The target is the yeast cell wall synthesis Kre9/Knh1-like N-terminal domain-containing protein from Agaricales.

Target sequence: MFLKSLTALALASFSAARIILQVPTNPVVGAETDINWSSDSASDPQSFTLFLLDANNLPFGLSANFGEVETSTGGTTVTIPSTVHEGQYVLRAVNSTSVDFVFATSPQFDITT

Starting minibinder: NEKKKEEYKKLLRDNLILIKQLFSREGVSKEYIREAVESFKKVAKEFQEEFGKEALRELIREFKEEFKGDPKEIHEVLEEVLKEFQ

Here is the predicted structure of the unmutated complex.
Amino acid sequence: MFLKSLTALALASFSAARIILQVPTNPVVGAETDINWSSDSASDPQSFTLFLLDANNLPFGLSANFGEVETSTGGTTVTIPSTVHEGQYVLRAVNSTSVDFVFATSPQFDITT
Amino acid sequence: NEKKKEEYKKLLRDNLILIKQLFSREGVSKEYIREAVESFKKVAKEFQEEFGKEALRELIREFKEEFKGDPKEIHEVLEEVLKEFQ
Repeated sequence: MFLKSLTALALASFSAARIILQVPTNPVVGAETDINWSSDSASDPQSFTLFLLDANNLPFGLSANFGEVETSTGGTTVTIPSTVHEGQYVLRAVNSTSVDFVFATSPQFDITT
Repeated sequence: NEKKKEEYKKLLRDNLILIKQLFSREGVSKEYIREAVESFKKVAKEFQEEFGKEALRELIREFKEEFKGDPKEIHEVLEEVLKEFQ
């Protein structure tokens, strides 16, 4: 009985992506910024869309859409657009056609000017 | 400047596309959608403060044409911005 329940719960958990978004190093408005992630699960999507969100306006507060990236590359270089204000942010990896489906959220970090 | 204006236009369009996806999905809470709409309005207010009321009206008219076949809720958001920021 419990083994069947644990198996069902494990299957639900196993279907979750294991993308881990890293905090960018010293992100500055208007500057090129490297964004990196790890992906080590067969359940990970082959691509995802990368959002920058205002940490004080979650679950949304879209501050930048960096576009779709391939999971296997492990990173991308973006420019922080000038519409972004100094403040606190997270990165989010979302399903490109169902943007409310979240694969990962980074730790919170500061962006400066 | 013109670069910043284009970056704002992109951000506003990206927010509208996000809202459109939310209205098209079953099971998304109305509160979540409302908060996404409020985020769009916040950016629209920033655009107006930077570039003026006429620039915002012109941009909203462009969006109404671009999203012409989309759900009426998108057009309601655009109309709210026009009324609110007169």

All structures and outcomes here are computed from predictions of the binding interface, not measured.

## Candidate 1: positions 4, 32 and 46

For predicted binding, the swaps K4→N, Y32→M and E46→Y are very harmful. N4 hydrogen-bonds to target S82, where lysine only rested. M32 lies against target F60 instead of P59, and Y46 still touches target H85 but lacks glutamate's hydrogen bond. Either loss could contribute, though the swaps cannot be separated. The starting design remains the parent, the best design so far on which candidates are built.

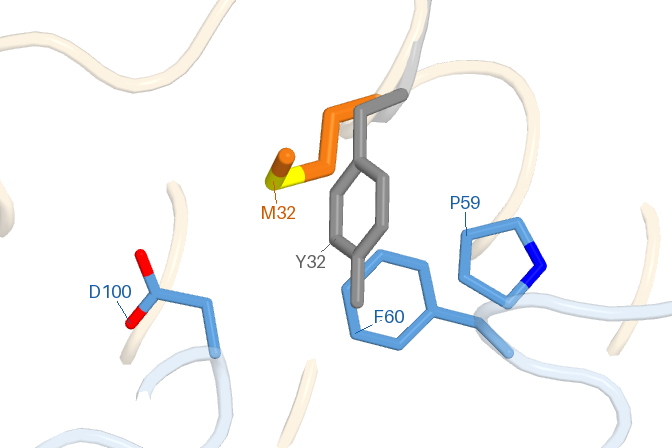
Y32→M, with the old side chain gray, the new one orange, and target P59, F60 and D100 blue. Here and below, any dashes link polar atoms that lie close in one sampled model; only those that persist from model to model count as bonds in the text.

## Candidate 2: positions 7, 15 and 25

With E7→I, N15→V and R25→Q, modelled binding seems far weaker than the parent's. In the parent, E7 hydrogen-bonds to target S82, N15 touches target L62, and R25 forms a salt bridge with target D100. The swaps remove charges and hydrogen-bonding groups, but the candidate cannot be placed reliably, so its contacts are unknown. The parent stays.

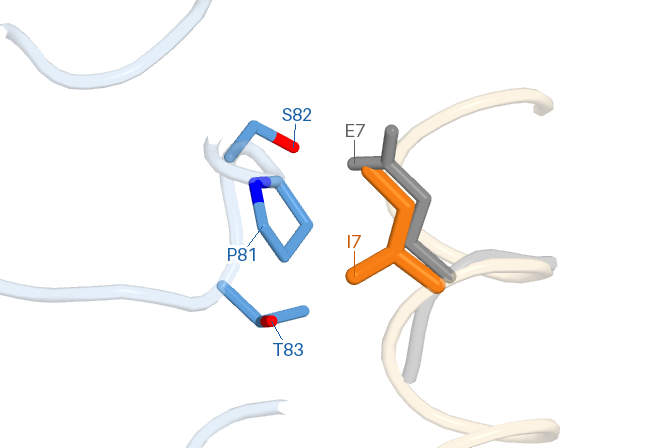
E7→I, overlaid on the parent's pose beside target P81, S82 and T83.

## Candidate 3: positions 21, 35 and 36

When you put Q21→M, E35→R and A36→T into the binder, predicted affinity rises. M21 keeps the contact with target V99, a nonpolar partner that plausibly suits methionine better than glutamine. R35 still lies against target F60, while T36 only grazes target F60 and G61.

Elsewhere, binder N15 and S39 gain hydrogen bonds to the target backbone at L62 and F60, respectively. These may outweigh the lost contacts of L18 with target F51 and L22 with target D100. All three swaps carry forward.

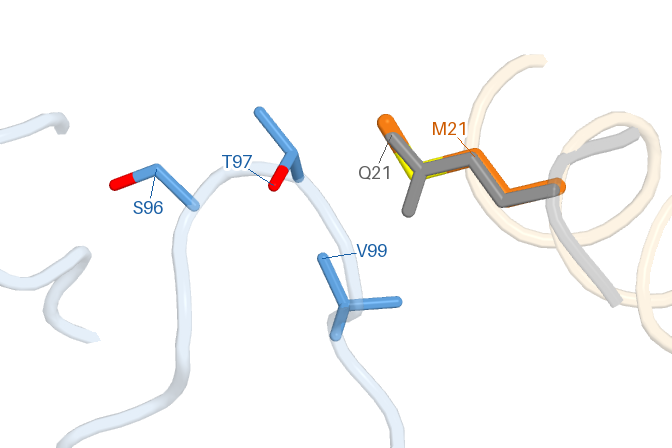
Q21→M near target S96, T97 and V99.

## Candidate 4: positions 25, 39 and 59

Bearing R25→A, S39→H and L59→V, the binder is predicted to bind more strongly. H39 trades serine's hydrogen bonds to target N57 and F60 for contact with target G61 and a bond to the L62 backbone. Glycine leaves the main chain exposed, so a flat ring may fit well there.

A25 gives up the salt bridge to target D100, M21 gains contact with target T97, and position 59 remains without a lasting target contact. The bridge is apparently dispensable in this combination, which becomes the parent.

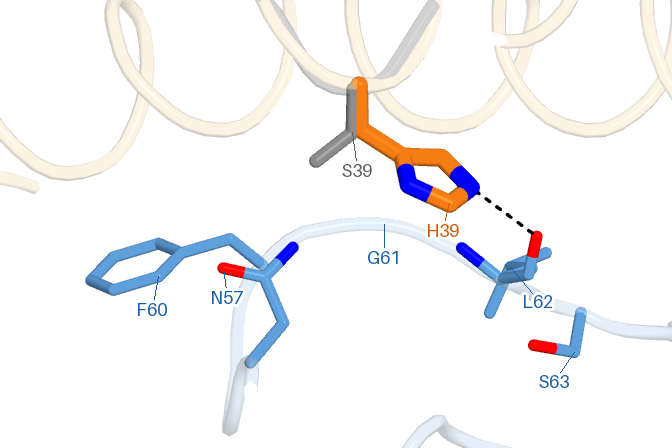
S39→H near target N57, F60, G61 and L62.

## Candidate 5: positions 7, 14 and 35

For computed binding, E7→V, D14→N and R35→Q are severely damaging. The parent uses E7 to hydrogen-bond to target S82, D14 to touch target N65, and R35 to engage target N57 and F60. Valine's side chain cannot hydrogen-bond, which may matter, but no dependable arrangement of the new complex emerges to show the cause. The swaps are dropped.

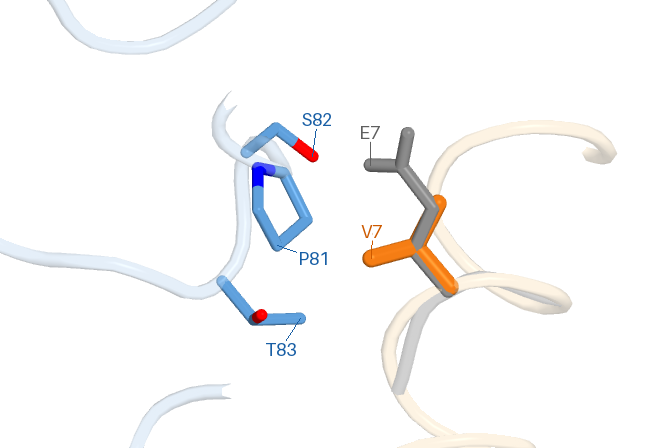
E7→V, overlaid on the parent's pose beside target P81, S82 and T83.

## Candidate 6: positions 18, 23 and 36

Predicted binding strength with L18→V, F23→L and T36→S seems about level with the parent's. V18 keeps target V99 and exchanges target G61 and L62 for F51, perhaps a fair trade of nonpolar contact. Position 23 has no persistent partner, and position 36 stays marginal. Binder L11 loses target T83 without evident cost. The parent is retained.

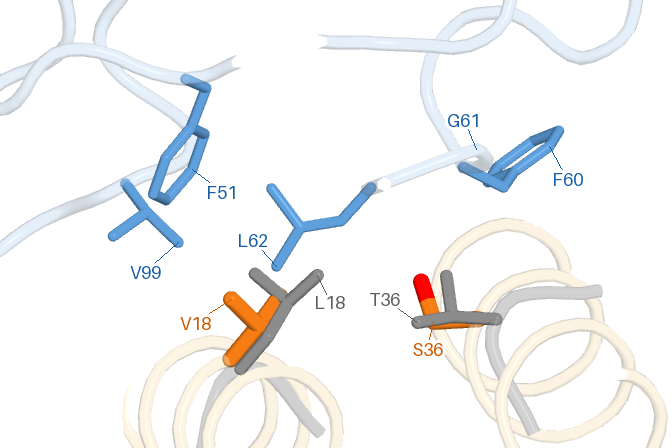
L18→V and T36→S near target F51, F60, L62 and V99.

## Candidate 7: positions 11, 18 and 21

When you introduce L11→K, L18→S and M21→I, expected affinity falls sharply. The binder sits differently on the target. K11 loses leucine's hold on target S63 and T83, S18 hydrogen-bonds to the backbone of target L62, and I21 moves from target T97 and V99 to L62, S63 and A64. Replacing two leucines with polar residues probably disrupts the nonpolar face that positions the first helix. The parent stays.

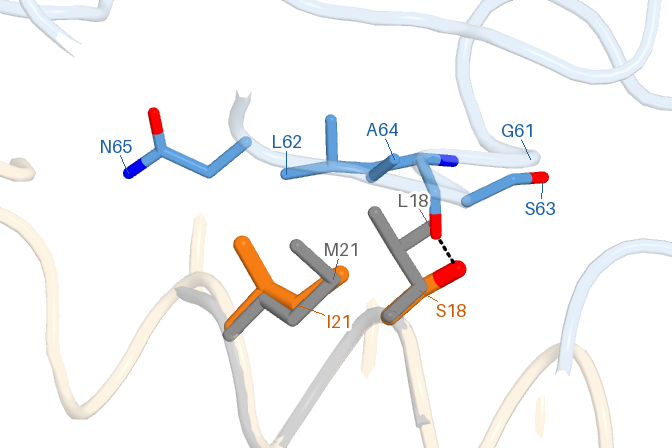
M21→I and L18→S near target L62, S63 and A64, with the old binder overlaid on the new pose.

## Candidate 8: positions 7, 8 and 25

Carrying E7→I, Y8→Q and A25→R, the binder is modelled to bind much less strongly. I7 leaves target P81 and S82 for T83, which Q8 touches as tyrosine did. Farther along the helix, N15 loses its bond to target L62, and L11 and L18 lose some packing. R25 recovers the salt bridge to target D100, but that apparently cannot compensate for a loosened helix. Nothing carries forward.

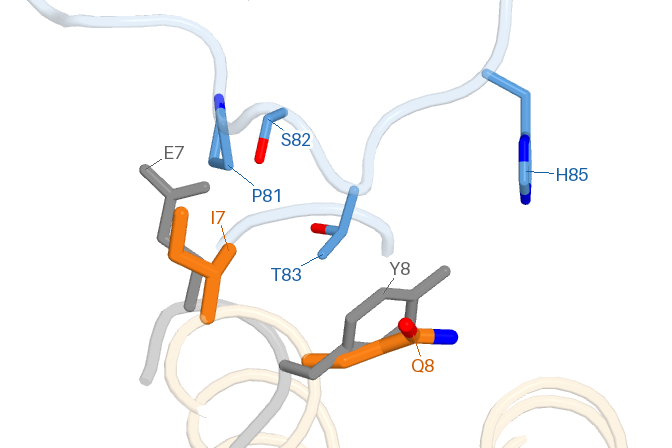
E7→I and Y8→Q near target P81, S82 and T83.

## Candidate 9: positions 7, 8 and 18

For predicted binding, E7→D, Y8→L and L18→E are very harmful. D7 and L8 preserve their predecessors' contacts, whereas E18 only brushes target F51, L62 and V99. A charge beside these nonpolar residues is a likely liability, although it is not tested alone. H39 gains target F60, but L11 loses target T83 and N15 its bond to target L62. The parent is unchanged.

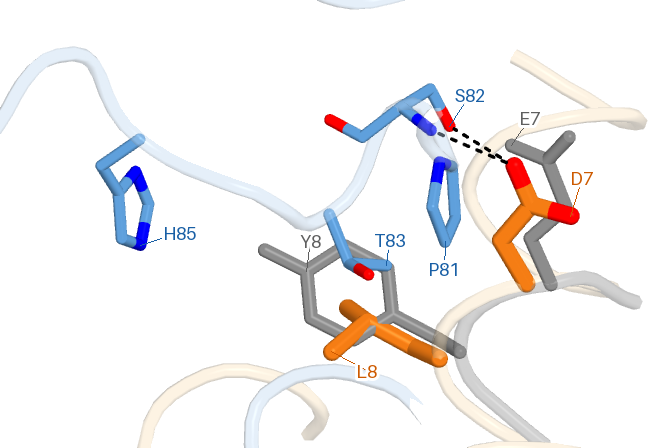
E7→D and Y8→L near target P81, S82 and T83.

## Candidate 10: positions 7, 22 and 23

Computed binding strength with E7→D, L22→R and F23→L seems higher than the parent's. D7 keeps the contacts with target P81 and S82, and L23 has no stable partner. Where leucine hardly reached target D100, R22 forms a salt bridge, and it also hydrogen-bonds to the target backbone at P59 and F60. Arginine suits such a site because its charged tip donates hydrogen bonds in several directions.

Binder Y32 now touches and hydrogen-bonds to target D100 too, while L18 loses target G61 and V99. The network around R22 is a plausible explanation, but the gain belongs to the three swaps together. This candidate becomes the parent.

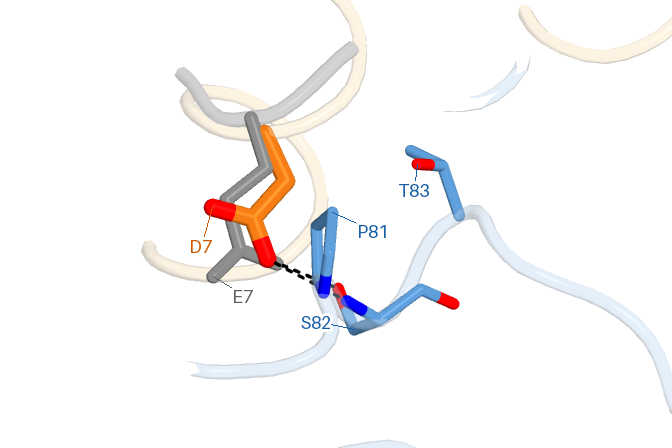
E7→D near target P81, S82 and T83.

## Candidate 11: positions 11, 14 and 35

When you put in L11→P, D14→Q and R35→M, predicted affinity drops steeply. In the parent, L11 touches target S63 and T83, D14 meets target N65, and R35 hydrogen-bonds to target N57. Proline may distort the first helix, and methionine cannot replace arginine's bond, but the new complex is too uncertain to read. The parent stays.

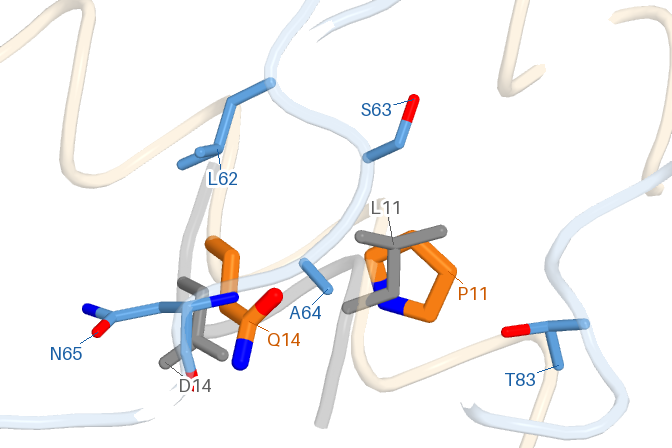
L11→P and D14→Q, overlaid on the parent's pose beside target S63, N65 and T83.

## Candidate 12: positions 3, 7 and 8

Bearing K3→R, D7→E and Y8→F, the binder is expected to bind with roughly unchanged strength. Position 3 remains peripheral, and E7 reproduces aspartate's bonds to target S82. F8 keeps target T83, although L11 loses it. Either acid seems to serve at position 7, and the tyrosine hydroxyl at position 8 appears unnecessary. The swaps are not kept.

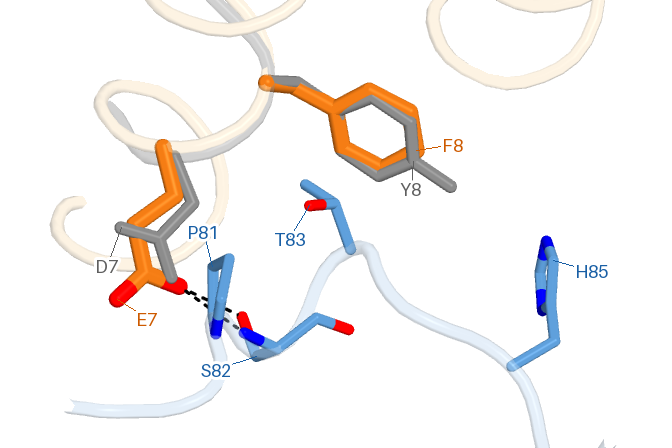
D7→E and Y8→F near target P81, S82 and T83.

## Candidate 13: positions 4, 15 and 39

For modelled binding, K4→S, N15→Y and H39→Y are largely inconsequential. S4 makes a backbone hydrogen bond with target S82. Y15 bonds to the target backbone at F60 as well as L62. Y39 lies against target N57, F60 and G61, bonding to N57 instead of L62. However, R22 loses its bond to target F60 and R35 its bond to target N57, so the tyrosines may simply take over partners already satisfied. The parent is retained.

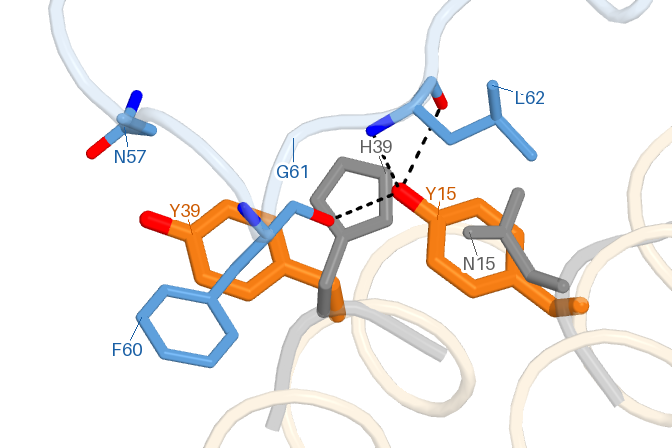
H39→Y and N15→Y near target N57, F60, G61 and L62.

## Candidate 14: positions 4, 7 and 46

With K4→T, D7→I and E46→Q, predicted binding seems weaker than the parent's. T4, like lysine, only skims target S82. I7 gives up target P81 and the bonds to S82 for contact with T83, and Q46 loses the bond to target H85. Losing polar attachments along this target loop probably accounts for the decline. The parent stays.

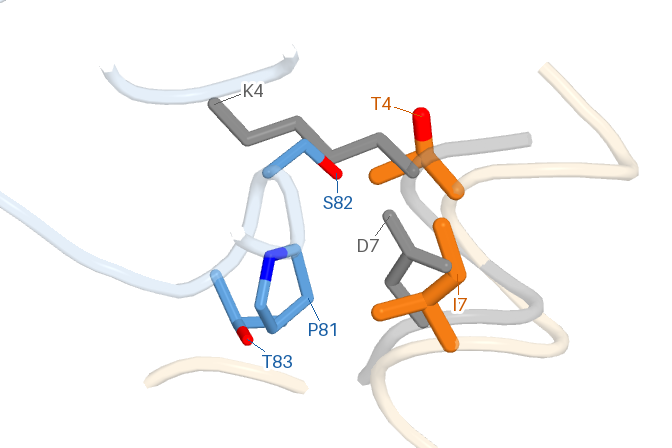
D7→I and K4→T near target P81, S82 and T83.

## Candidate 15: positions 32, 36 and 46

When you introduce Y32→R, T36→I and E46→N, computed affinity falls greatly. R32 forms a salt bridge with target D100 but leaves target P59, I36 presses against target F60, and N46 loses target H85. Although L18 gains target F51 and V99, N15 and R22 lose their bonds to the target backbone. The new side chains may unsettle this network at a cost that added packing cannot repay. The swaps are discarded.

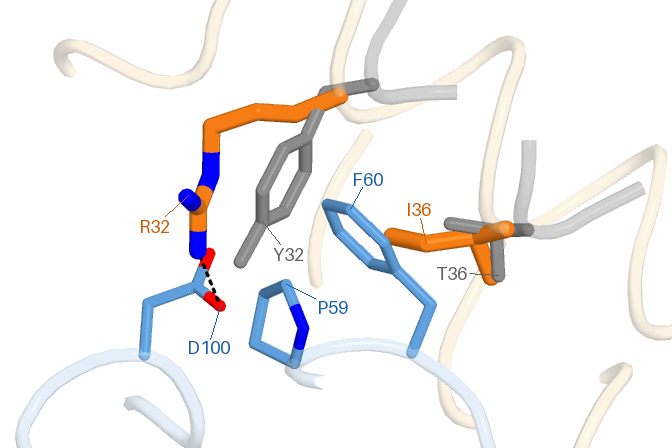
Y32→R and T36→I near target P59, F60 and D100.

## Candidate 16: positions 7, 18 and 39

Carrying D7→M, L18→F and H39→F, the binder is predicted to bind about as strongly as before. M7 loses the hydrogen bonds but stays against target P81 and S82. F18 adds target F51 and V99 to its L62 contact. F39 covers target F60, G61 and L62 without histidine's bond, and R22 loses its bond to target F60. Broader nonpolar contact may offset the polar losses. The parent is unchanged.

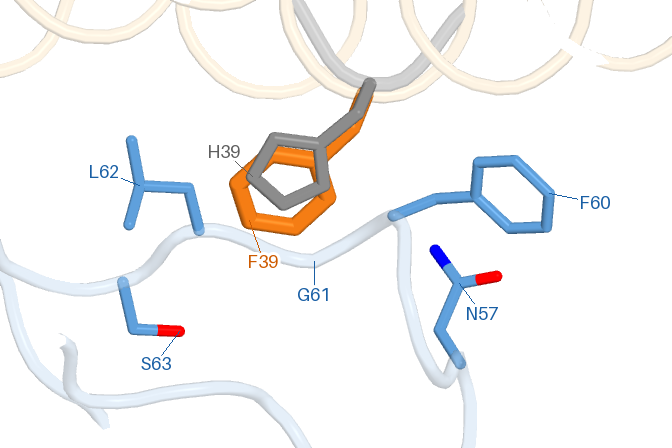
H39→F near target F60, G61 and L62.

## Candidate 17: positions 35, 36 and 39

For predicted binding, R35→W, T36→E and H39→N are harmful. W35 and E36 both touch target F60, but arginine's bond to target N57 is gone. The smaller N39 scarcely reaches target G61 and no longer bonds to target L62. Binder N15, R22 and Y32 also lose contacts, while L18 gains target F51 and V99. A looser grip around the target's F60 loop is the likely cause, and the parent stays.

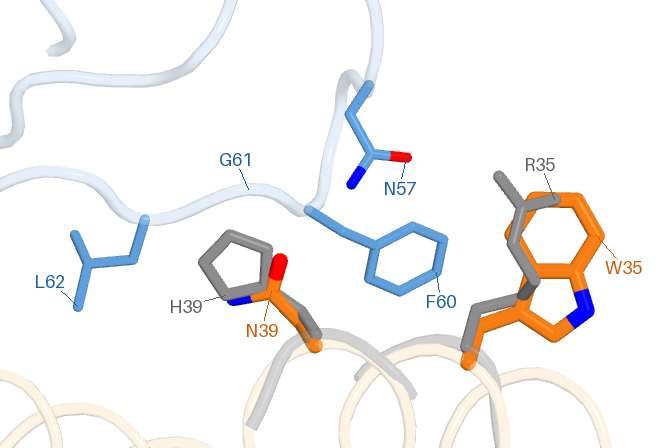
H39→N and R35→W near target N57, F60, G61 and L62.

## What this target wants from a binder

The best design overall is candidate 10, predicted to bind far better than the start. It carries E7→D, Q21→M, L22→R, F23→L, R25→A, E35→R, A36→T, S39→H and L59→V.

Final sequence: NEKKKEDYKKLLRDNLILIKMRLSAEGVSKEYIRRTVEHFKKVAKEFQEEFGKEALREVIREFKEEFKGDPKEIHEVLEEVLKEFQ

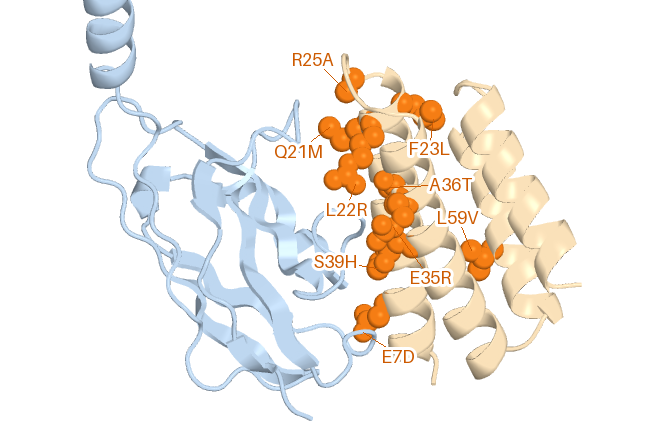
The final complex, with the target pale blue, the binder pale orange, and side chains that differ from the start as orange spheres.

Because swaps come in groups, preferences at single positions are inferences. The predictions favor a binder that grips the target's P59–L62 loop and nearby D100. On the binder, this means arginine at 22, tyrosine at 32, a hydrogen-bonding side chain at 15, and arginine at 35 reaching target N57. Position 39 suits a ring: histidine, with tyrosine or phenylalanine tolerated.

Along the first helix, they favor nonpolar side chains at 11, 18 and 21, and perhaps an aromatic one at 8. Position 7 should stay against target P81 and S82, as either acid does and methionine also can. K10 and D14 meet target N65, and glutamate at 46 supplies the bond to target H85.

The predictions disfavor combinations with isoleucine or valine at 7, lysine or proline at 11, serine or glutamate at 18, or replacements for E46. A new salt bridge or extra packing does not appear to help when it comes at the expense of existing bonds to the target backbone.